# Supplementary Note: Sequential Edits to a Three-Helix Minibinder Against an Anti-Anti-Sigma Factor

The target was an anti-anti-sigma factor from Betaproteobacteria; the sequence shown may be one domain of it.

Target sequence: MPVSEKTRDGGKVLCINGGMTIFEAVELREQLSAALTAAPERLAVDLSGVEEIDTAGTQLLIALKRQAAKEGKALEYCLHSAAVLGVIDLLNLAGALGDPVLVASAG

Starting binder sequence: MNWDKFLFSFDILLKIGKIVKSKKSSDKIKDAERILEAAMRETRAVADDDDEDEETKEFAREFIKTLKRLLERLKKRA

Modelled complex:
Amino acid sequence: MPVSEKTRDGGKVLCINGGMTIFEAVELREQLSAALTAAPERLAVDLSGVEEIDTAGTQLLIALKRQAAKEGKALEYCLHSAAVLGVIDLLNLAGALGDPVLVASAG
Amino acid sequence: MNWDKFLFSFDILLKIGKIVKSKKSSDKIKDAERILEAAMRETRAVADDDDEDEETKEFAREFIKTLKRLLERLKKRA
């Protein structure tokens, strides 16, 4: 599965690796939506491993933010691959996603 | 930009994505192609509509690329 998880600072962090395209969107939505619902108050999603993203992946990121708001939970996208940064810049999405844009430079 | 418009189409895309991943009958694949072709026409109209803001038109142009990739995948299964 392209989604793995880790614990950081007492919270669950989900790491997405590989594609966030229309071809992965159904499985990603199911996995991420369920993880958000199961989280007690917050969920962090690490996007540093995202190698490819299209408009479906973009729509998924926004849809999850809307789900989090409906459920009263804090959802954070906490690291961004070059592919994700490219889509954010191309489509002017930084405001819509609401998180700091951080590159995956630690390593 | 009005994300409600594009989030509604996302639900339709997810339904088609399930058809692409399933081993369902050719009738469902042909229905999915028909729906995608209609969605591409509607999205092209948005991309070419000078009354839409530039962010919406840019997203529509990129959305067409995604729809084309999905349609190509469906045609290979048909």
């Amino acid at each position: 599965m392209p989604v793995s998880e880790k614990t950081r600072d007492g919270g669950k962090v989900l790491c997405i690796n590989g594609g966030m395209t229309i071809f992965e969107a159904v499985e990603l939505r199911e996995q991420l939506s369920a993880a958000l619902t199961a989280a007690p108050e917050r969920l962090a999603v690490d996007l540093s491993g995202v190698e490819e993203i299209d408009t479906a992946g973009t729509q998924l990121l926004i849809a999850l933010k809307r789900q989090a708001a409906k459920e009263g939970k804090a959802l954070e996208y906490c690291l961004h691959s070059a592919a994700v940064l490219g889509v954010i810049d191309l489509l002017n999405l930084a405001g819509a996603l609401g998180d700091p844009v951080l590159v995956a430079s630690a390593g | 930009m009005n994300w409600d418009k594009f989030l509604f189409s996302f639900d339709i895309l997810l339904k088609i994505g399930k058809i692409v991943k399933s081993k369902k009958s050719s009738d469902k694949i042909k229905d999915a192609e028909r729906i995608l072709e209609a969605a591409m026409r509607e999205t092209r109209a948005v991309a070419d509509d000078d009354d839409e803001d530039e962010e919406t038109k840019e997203f529509a142009r990129e959305f067409i690329k995604t729809l084309k990739r999905l349609l190509e995948r469906l045609k290979k299964r048909a």

All structures and binding effects described here were computed with a predictive model; none was measured.

## W3R

The parent, meaning the best design so far, was at this point the starting design. W3 sat near the beginning of the binder's helix 1, where its ring lay against the target's I62, L93 and A96. The edit put a charged arginine there.

Per the model, binding after W3R, relative to the parent, moved downward, and the parent was kept. The model did not settle on a placement for R3, so its new contacts cannot be read. A likely reason is that a charged side chain suited this largely apolar patch less well than a broad aromatic one.

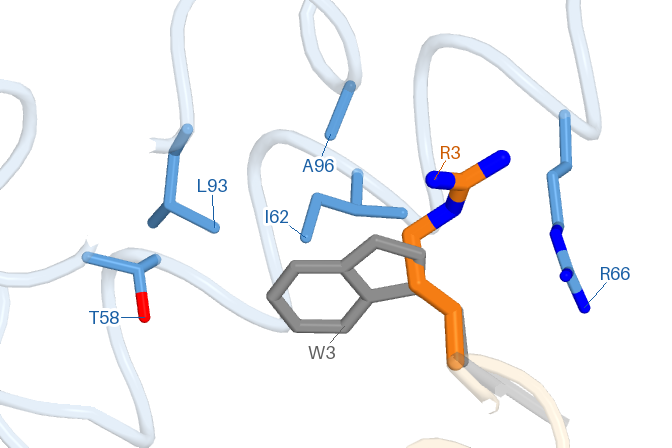
Close-up of W3R, with the old side chain in gray, the new one in orange and the target's T58, I62, R66, L93 and A96 in blue. Here and below, any dashes link polar atoms that lie close in one sampled model; some don't hold up in repeat predictions, and the text doesn't count them.

## L70V

L70, on the binder's helix 3, rested against the target's I22 and F23. The edit kept the residue apolar but made it smaller.

The verdict on L70V was reduced binding, as predicted against the parent, which stayed in place. V70 still met both I22 and F23. Nearby, the binder's V20 gained contact with F23, while R69 lost its packing there. Valine probably filled the space beside these two target residues less fully than leucine, although the contacts alone show little difference.

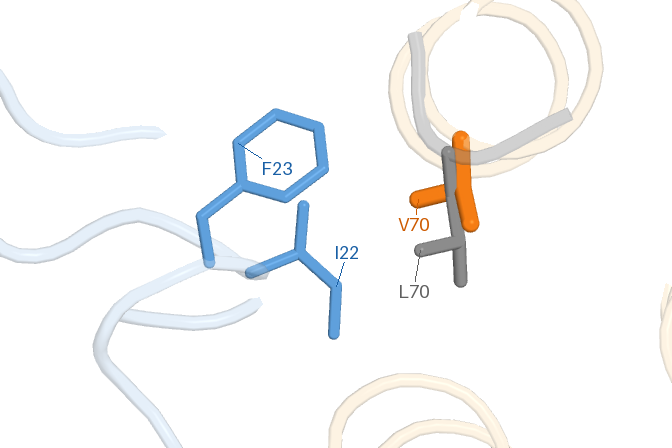
Close-up of L70V beside the target's I22 and F23.

## E58R

E58 lay on the binder's helix 3, against the target's L90. The edit replaced an acidic side chain with a longer, basic one.

Relative to the parent, E58R strengthened the modelled association with the target, so R58 was carried forward. The new side chain touched both L90 and L91, and the binder's F10 gained contact with the target's A25. The greater length of arginine may explain its wider reach across the leucine pair.

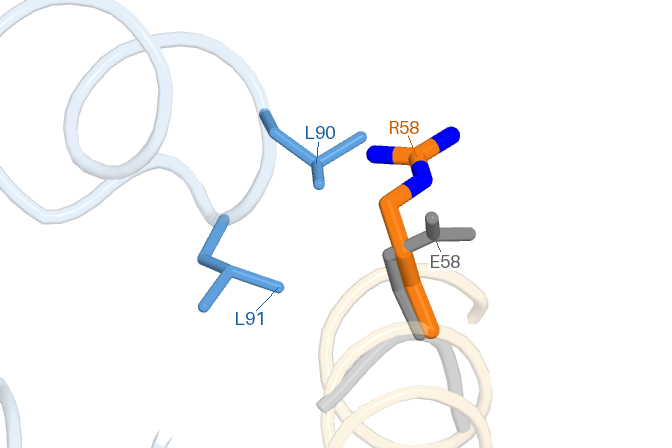
Close-up of E58R beside the target's L90 and L91.

## T66H

T66, on the binder's helix 3, packed against the target's I22 and hydrogen-bonded to its T55. The edit introduced a larger side chain with an aromatic ring.

Per the model, binding after T66H, relative to the parent, moved sharply downward, and the mutant was set aside. The model gave no reliable position for H66, so the fate of the two contacts is unknown. Histidine's extra bulk is a plausible cause, since threonine had been small enough to serve both neighbors.

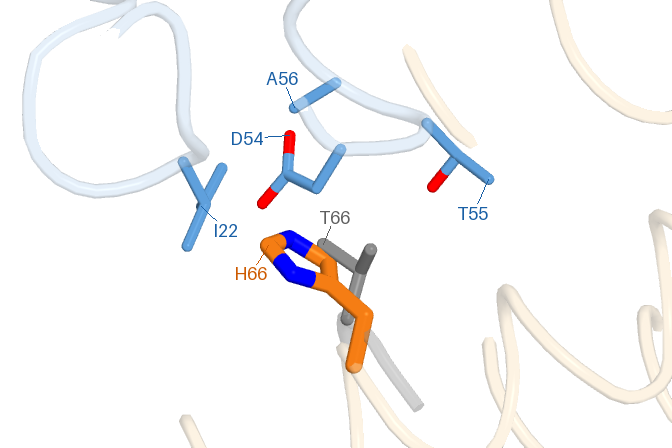
Close-up of T66H laid onto the earlier design's pose, with the target's I22, D54, T55 and A56.

## F6D and R58M

Two edits were made together. F6, on the binder's helix 1, made a hydrogen bond to the target's Q59 through its backbone rather than its ring. R58, on helix 3, lay along the target's L90 and L91.

The verdict on F6D with R58M was reduced binding in the model, and the parent kept F6 and R58. D6 held no lasting contact with the target, and M58 reached only L91. The binder's L7 lost A63 and R66, and F10 lost A25, while the side chain of K21 gained a hydrogen bond to the backbone of the target's F23. Methionine lacks arginine's charge and polarity, which may have mattered at position 58, but the pair does not show which edit did the harm.

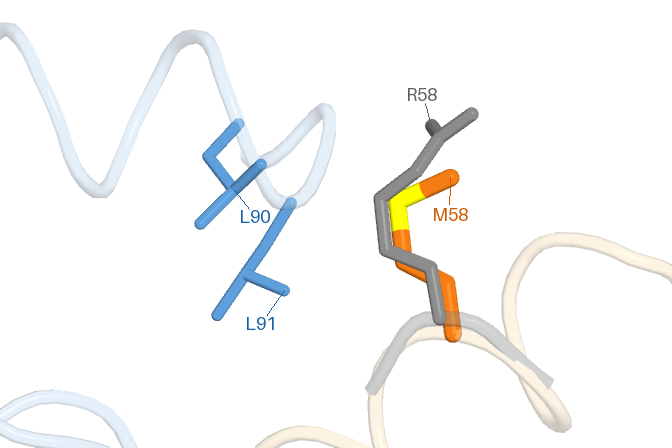
Close-up of R58M beside the target's L90 and L91.

## F10L and R69E

F10, on the binder's helix 1, was surrounded by the target's A25, A56, Q59, L60 and A63. R69, on helix 3, touched F23 and formed salt bridges with the target's acidic E52 and D54. The edits made the first residue smaller and reversed the charge of the second.

Relative to the parent, F10L with R69E weakened the predicted association with the target, and neither edit was kept. L10 retained only Q59. E69 still touched F23 but had lost both salt bridges, and the binder's L13 no longer met I22; F59 gained T58. Placing a negative charge near E52 and D54 was probably unfavorable, though the loss of the phenylalanine ring may have contributed as much.

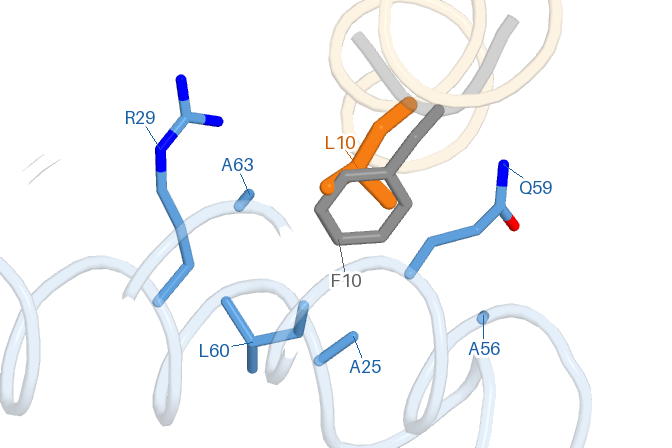
Close-up of F10L with the target's A25, R29, A56, Q59, L60 and A63.

## K21M and E62L

K21, toward the end of the binder's helix 1, formed a salt bridge with the target's E27. E62, on helix 3, lay against the target's L90 and L91. Both edits replaced a charged side chain with an apolar one.

Per the model, binding after K21M with E62L, relative to the parent, moved upward, and both edits were carried forward. M21 gave up the salt bridge and packed against F23 instead, while L62 kept L90 and L91. The binder's W3 lost A96, and F10 lost A25. An apolar side chain beside two leucines is a sensible match at position 62, but the gain cannot be assigned to either edit alone.

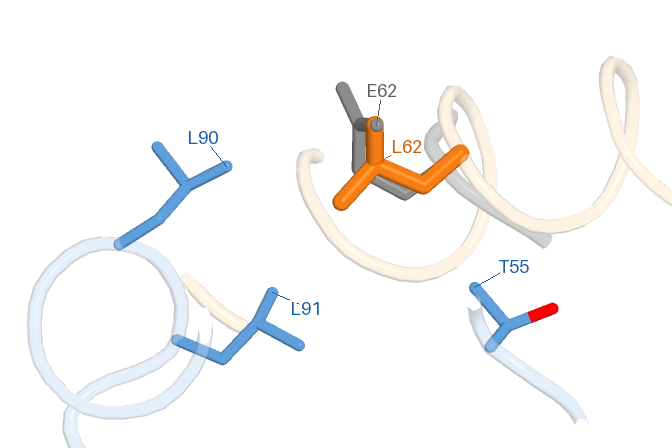
Close-up of E62L with the target's T55, L90 and L91.

## M21E

M21, now part of the parent, packed against the target's F23 from the binder's helix 1. This single edit gave the position an acidic side chain.

The verdict on M21E was reduced binding, by the model's estimate, and M21 stayed. E21 made only slight contact with F23. A charged carboxylate was probably a poorer partner for the phenylalanine than methionine's apolar chain.

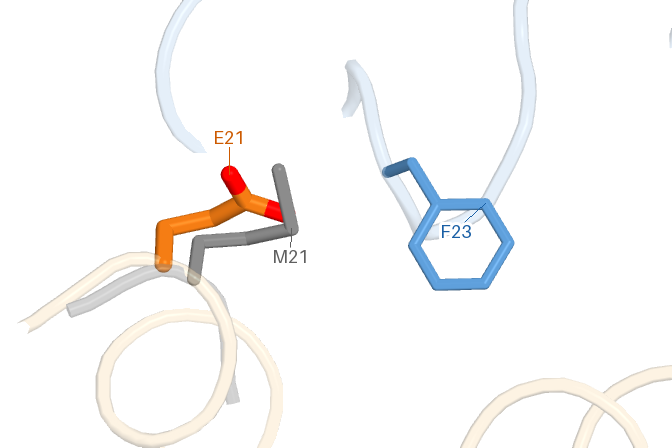
Close-up of M21E beside the target's F23.

## L62Y and R69Y

L62 packed against the target's L90 and L91, while R69 touched F23 and held salt bridges with E52 and D54. Both binder residues lay on helix 3, and both became tyrosine.

Relative to the parent, L62Y with R69Y greatly weakened the modelled association with the target, and the parent was unchanged. Neither tyrosine was placed with confidence, so no new contacts can be described. Tyrosine cannot supply the positive charge that R69 offered to E52 and D54, a likely part of the loss; how much came from position 62 remains open.

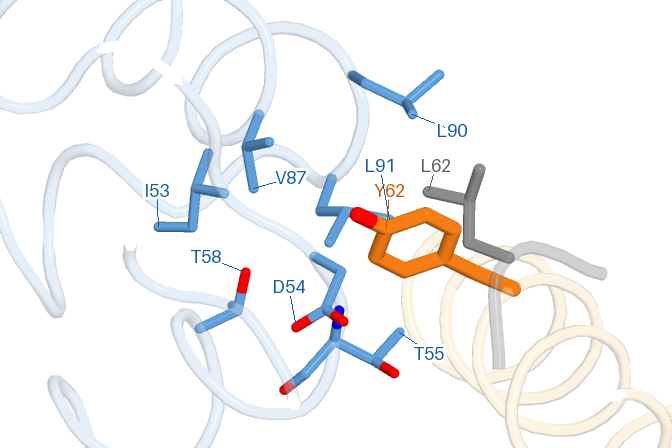
Close-up of L62Y with the target's I53, D54, T55, T58, V87, L90 and L91.

## E55D and L62R

E55, at the start of the helix 3 contact surface, packed against the target's N92. L62 covered L90 and L91. The edits shortened the acid at position 55 and put a positive charge at position 62.

Per the model, binding after E55D with L62R, relative to the parent, moved downward, so E55 and L62 remained. D55 packed against N92 and also hydrogen-bonded to it, and R62 still touched both leucines. The binder's W3 regained A96, R58 gained packing on L91, and F59 gained T58, but R58 lost a side-chain hydrogen bond to the backbone of L90. These contacts do not clearly explain the decline; the charge of R62 beside two leucines is one possible cause.

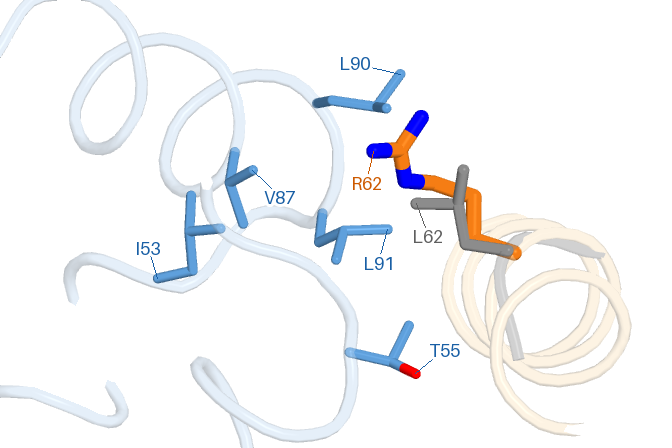
Close-up of L62R with the target's I53, T55, V87, L90 and L91.

## G17M and F63Q

G17, on the binder's helix 1, came only marginally near the target's V26. F63, on helix 3, packed against T55. The edits gave the first position a long apolar side chain and replaced an aromatic ring with a polar amide at the second.

The verdict on G17M with F63Q was improved binding, as a prediction, and both edits joined the parent. M17 now met I22, F23 and V26, while Q63 kept its packing on T55 and added a hydrogen bond to it. The binder's M21 shifted from F23 to V26, and L13 lost I22. New apolar contact and a polar match to threonine both fit the gain, but their shares cannot be separated.

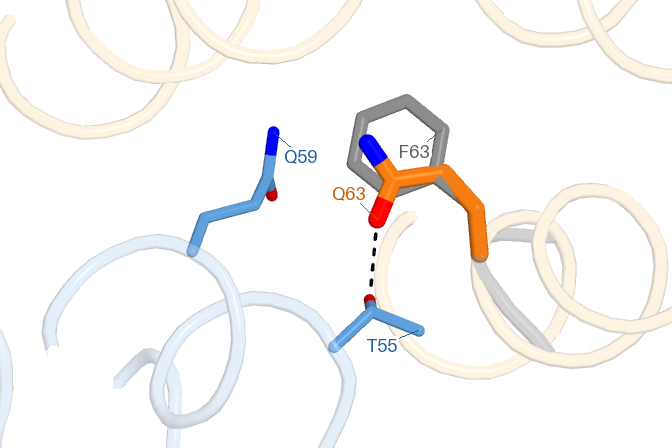
Close-up of F63Q beside the target's T55 and Q59.

## D4S and Q63G

D4, near the start of the binder's helix 1, formed a salt bridge with the target's R66. Q63 packed against T55 and hydrogen-bonded to it. The edits removed the charge at position 4 and the side chain at position 63.

Relative to the parent, D4S with Q63G greatly weakened the predicted association with the target, and D4 and Q63 were retained. S4 and G63 each kept only a trace of their former contact, while F59 gained T58. Serine cannot form the salt bridge and glycine has no side chain to hydrogen-bond with, so both changes may have contributed.

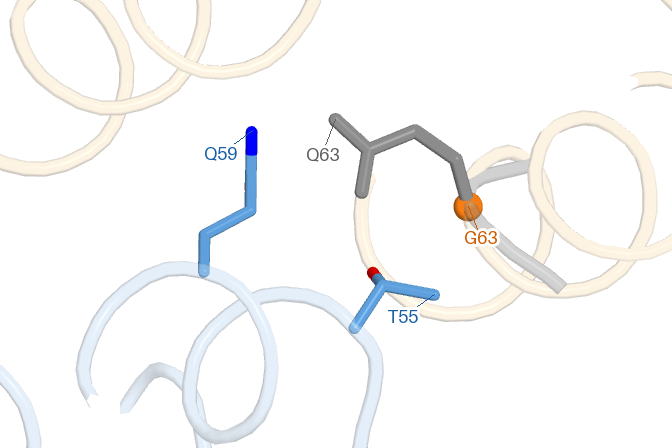
Close-up of Q63G beside the target's T55 and Q59.

## S9Q and E37R

S9, on the binder's helix 1, made little contact with the target's Q59. E37, on helix 2, made none. The edits lengthened the polar side chain at position 9 and reversed the charge at position 37.

Per the model, binding after S9Q with E37R, relative to the parent, moved upward, and both edits were carried forward. Neither new residue held a lasting contact with the target. Elsewhere, F59 gained T58, but L7 lost I62, M17 lost I22, and R58 lost its packing on L90. The contacts do not explain the gain.

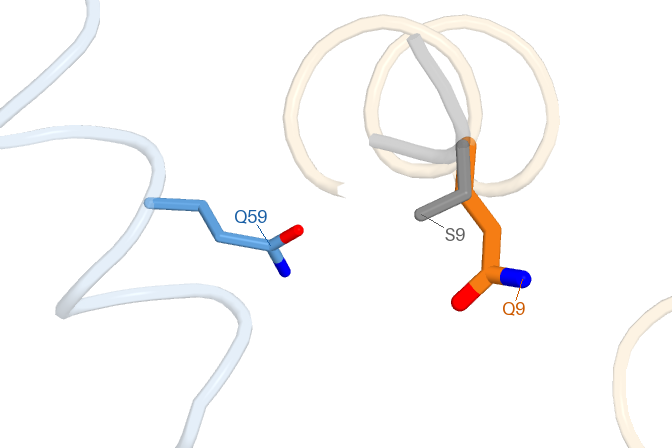
Close-up of S9Q beside the target's Q59.

## L14Y

L14, in the middle of the binder's helix 1, packed against the target's A25, V26 and R29. The edit introduced a larger aromatic side chain with a hydroxyl group.

The verdict on L14Y was reduced binding, according to the model, and L14 stayed. Y14 kept V26 and R29 and gained a hydrogen bond to E30, but lost A25. The binder's F10 also gained R29, and R58 gained L90. Leucine's smaller, wholly apolar shape probably suited the site better, even though tyrosine made an additional polar contact.

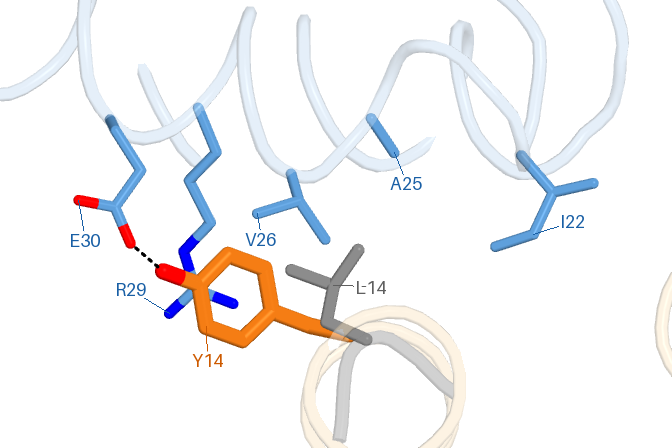
Close-up of L14Y with the target's I22, A25, V26, R29 and E30.

## E55D and L67V

E55 packed against the target's N92 and hydrogen-bonded to it. L67, also on the binder's helix 3, did not touch the target. Both edits shortened a side chain while preserving its general character.

Relative to the parent, E55D with L67V left the modelled association with the target about the same, and the parent was retained. D55 kept the hydrogen bond but lost the packing, and V67 remained away from the target. M21 gained E27, and R58 gained packing on L90 and L91, while L7 lost A63. Aspartate's acidic group probably preserved the main interaction with N92.

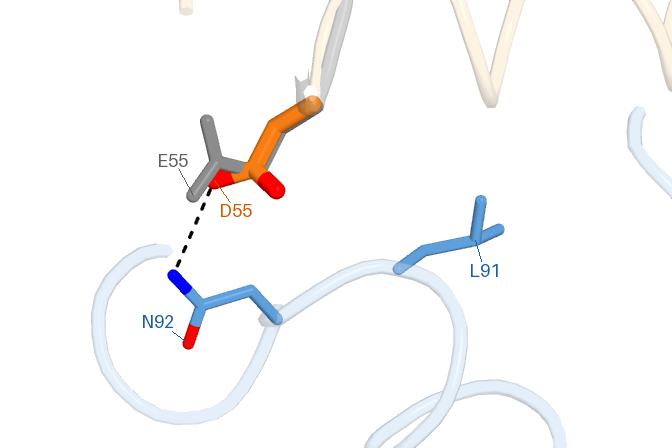
Close-up of E55D beside the target's L91 and N92.

## K68R

K68 lay on the binder's helix 3, out of contact with the target. The edit exchanged one basic side chain for another.

Per the model, binding after K68R, relative to the parent, moved neither up nor down to any clear degree, and K68 was kept. R68 also stayed clear of the target, and the only recorded change was renewed packing of R58 on L90. A conservative exchange away from the interface would be expected to matter little.

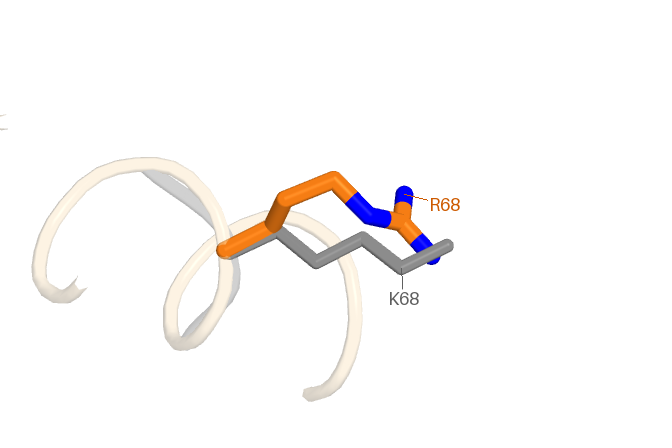
Close-up of K68R, with no target residue close enough to be drawn.

## The Final Design

The best design was the parent established by S9Q with E37R. It differed from the start by S9Q, G17M, K21M, E37R, E58R, E62L and F63Q, and was predicted to bind far better than the starting design.

Final binder sequence: MNWDKFLFQFDILLKIMKIVMSKKSSDKIKDAERILRAAMRETRAVADDDDEDEETKRFARLQIKTLKRLLERLKKRA

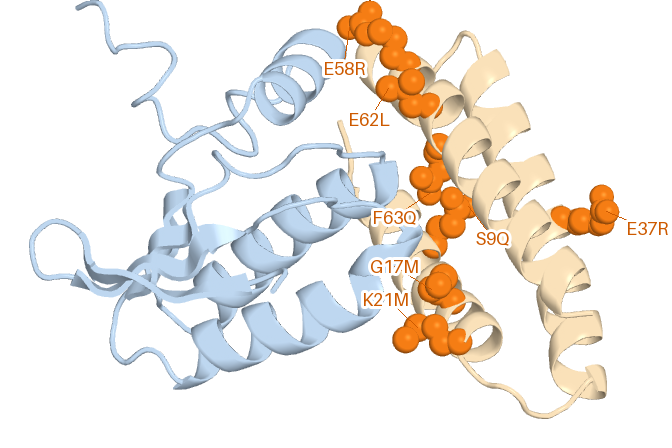
The whole final complex, with the target in pale blue, the binder in pale orange and the side chains that differ from the start as orange spheres.

## What This Target Wants from a Binder

The predictions favored two binder helices, 1 and 3, that matched apolar surface with apolar side chains and placed charge opposite charge. On helix 1, W3 was best left aromatic against I62 and L93, and L14 best left as leucine beside A25, V26 and R29; single edits at both positions were unfavorable. Methionine at position 21 was preferred to glutamate. Methionine at position 17 also looked useful near F23 and V26, but it was tested only alongside F63Q.

On helix 3, L70 was preferred to the smaller valine beside I22, and T66 to the bulkier histidine, a costly change in the model. R58 improved on glutamate near L90 and L91. Leucine at position 62 appeared in the favored designs, while arginine and tyrosine there appeared only in weaker double mutants. Position 63 seemed to want a side chain able to hydrogen-bond with T55, although this too rests on paired edits.

For charge, the model favored keeping D4 opposite the target's R66 and R69 near its acidic E52 and D54. Losing either charge accompanied weaker predicted binding, but never as an isolated edit. An acid at position 55 suited N92, and aspartate appeared able to replace glutamate there.

The changes to avoid were therefore charge at W3 or M21, extra bulk at T66 or L14, and reduced size at L70. Removing the side chain at position 63 or the charged partners at positions 4 and 69 also looked risky. Finally, the gain with S9Q and E37R shows that predicted improvement need not come with an obvious new contact, so such edits call for more caution in interpretation.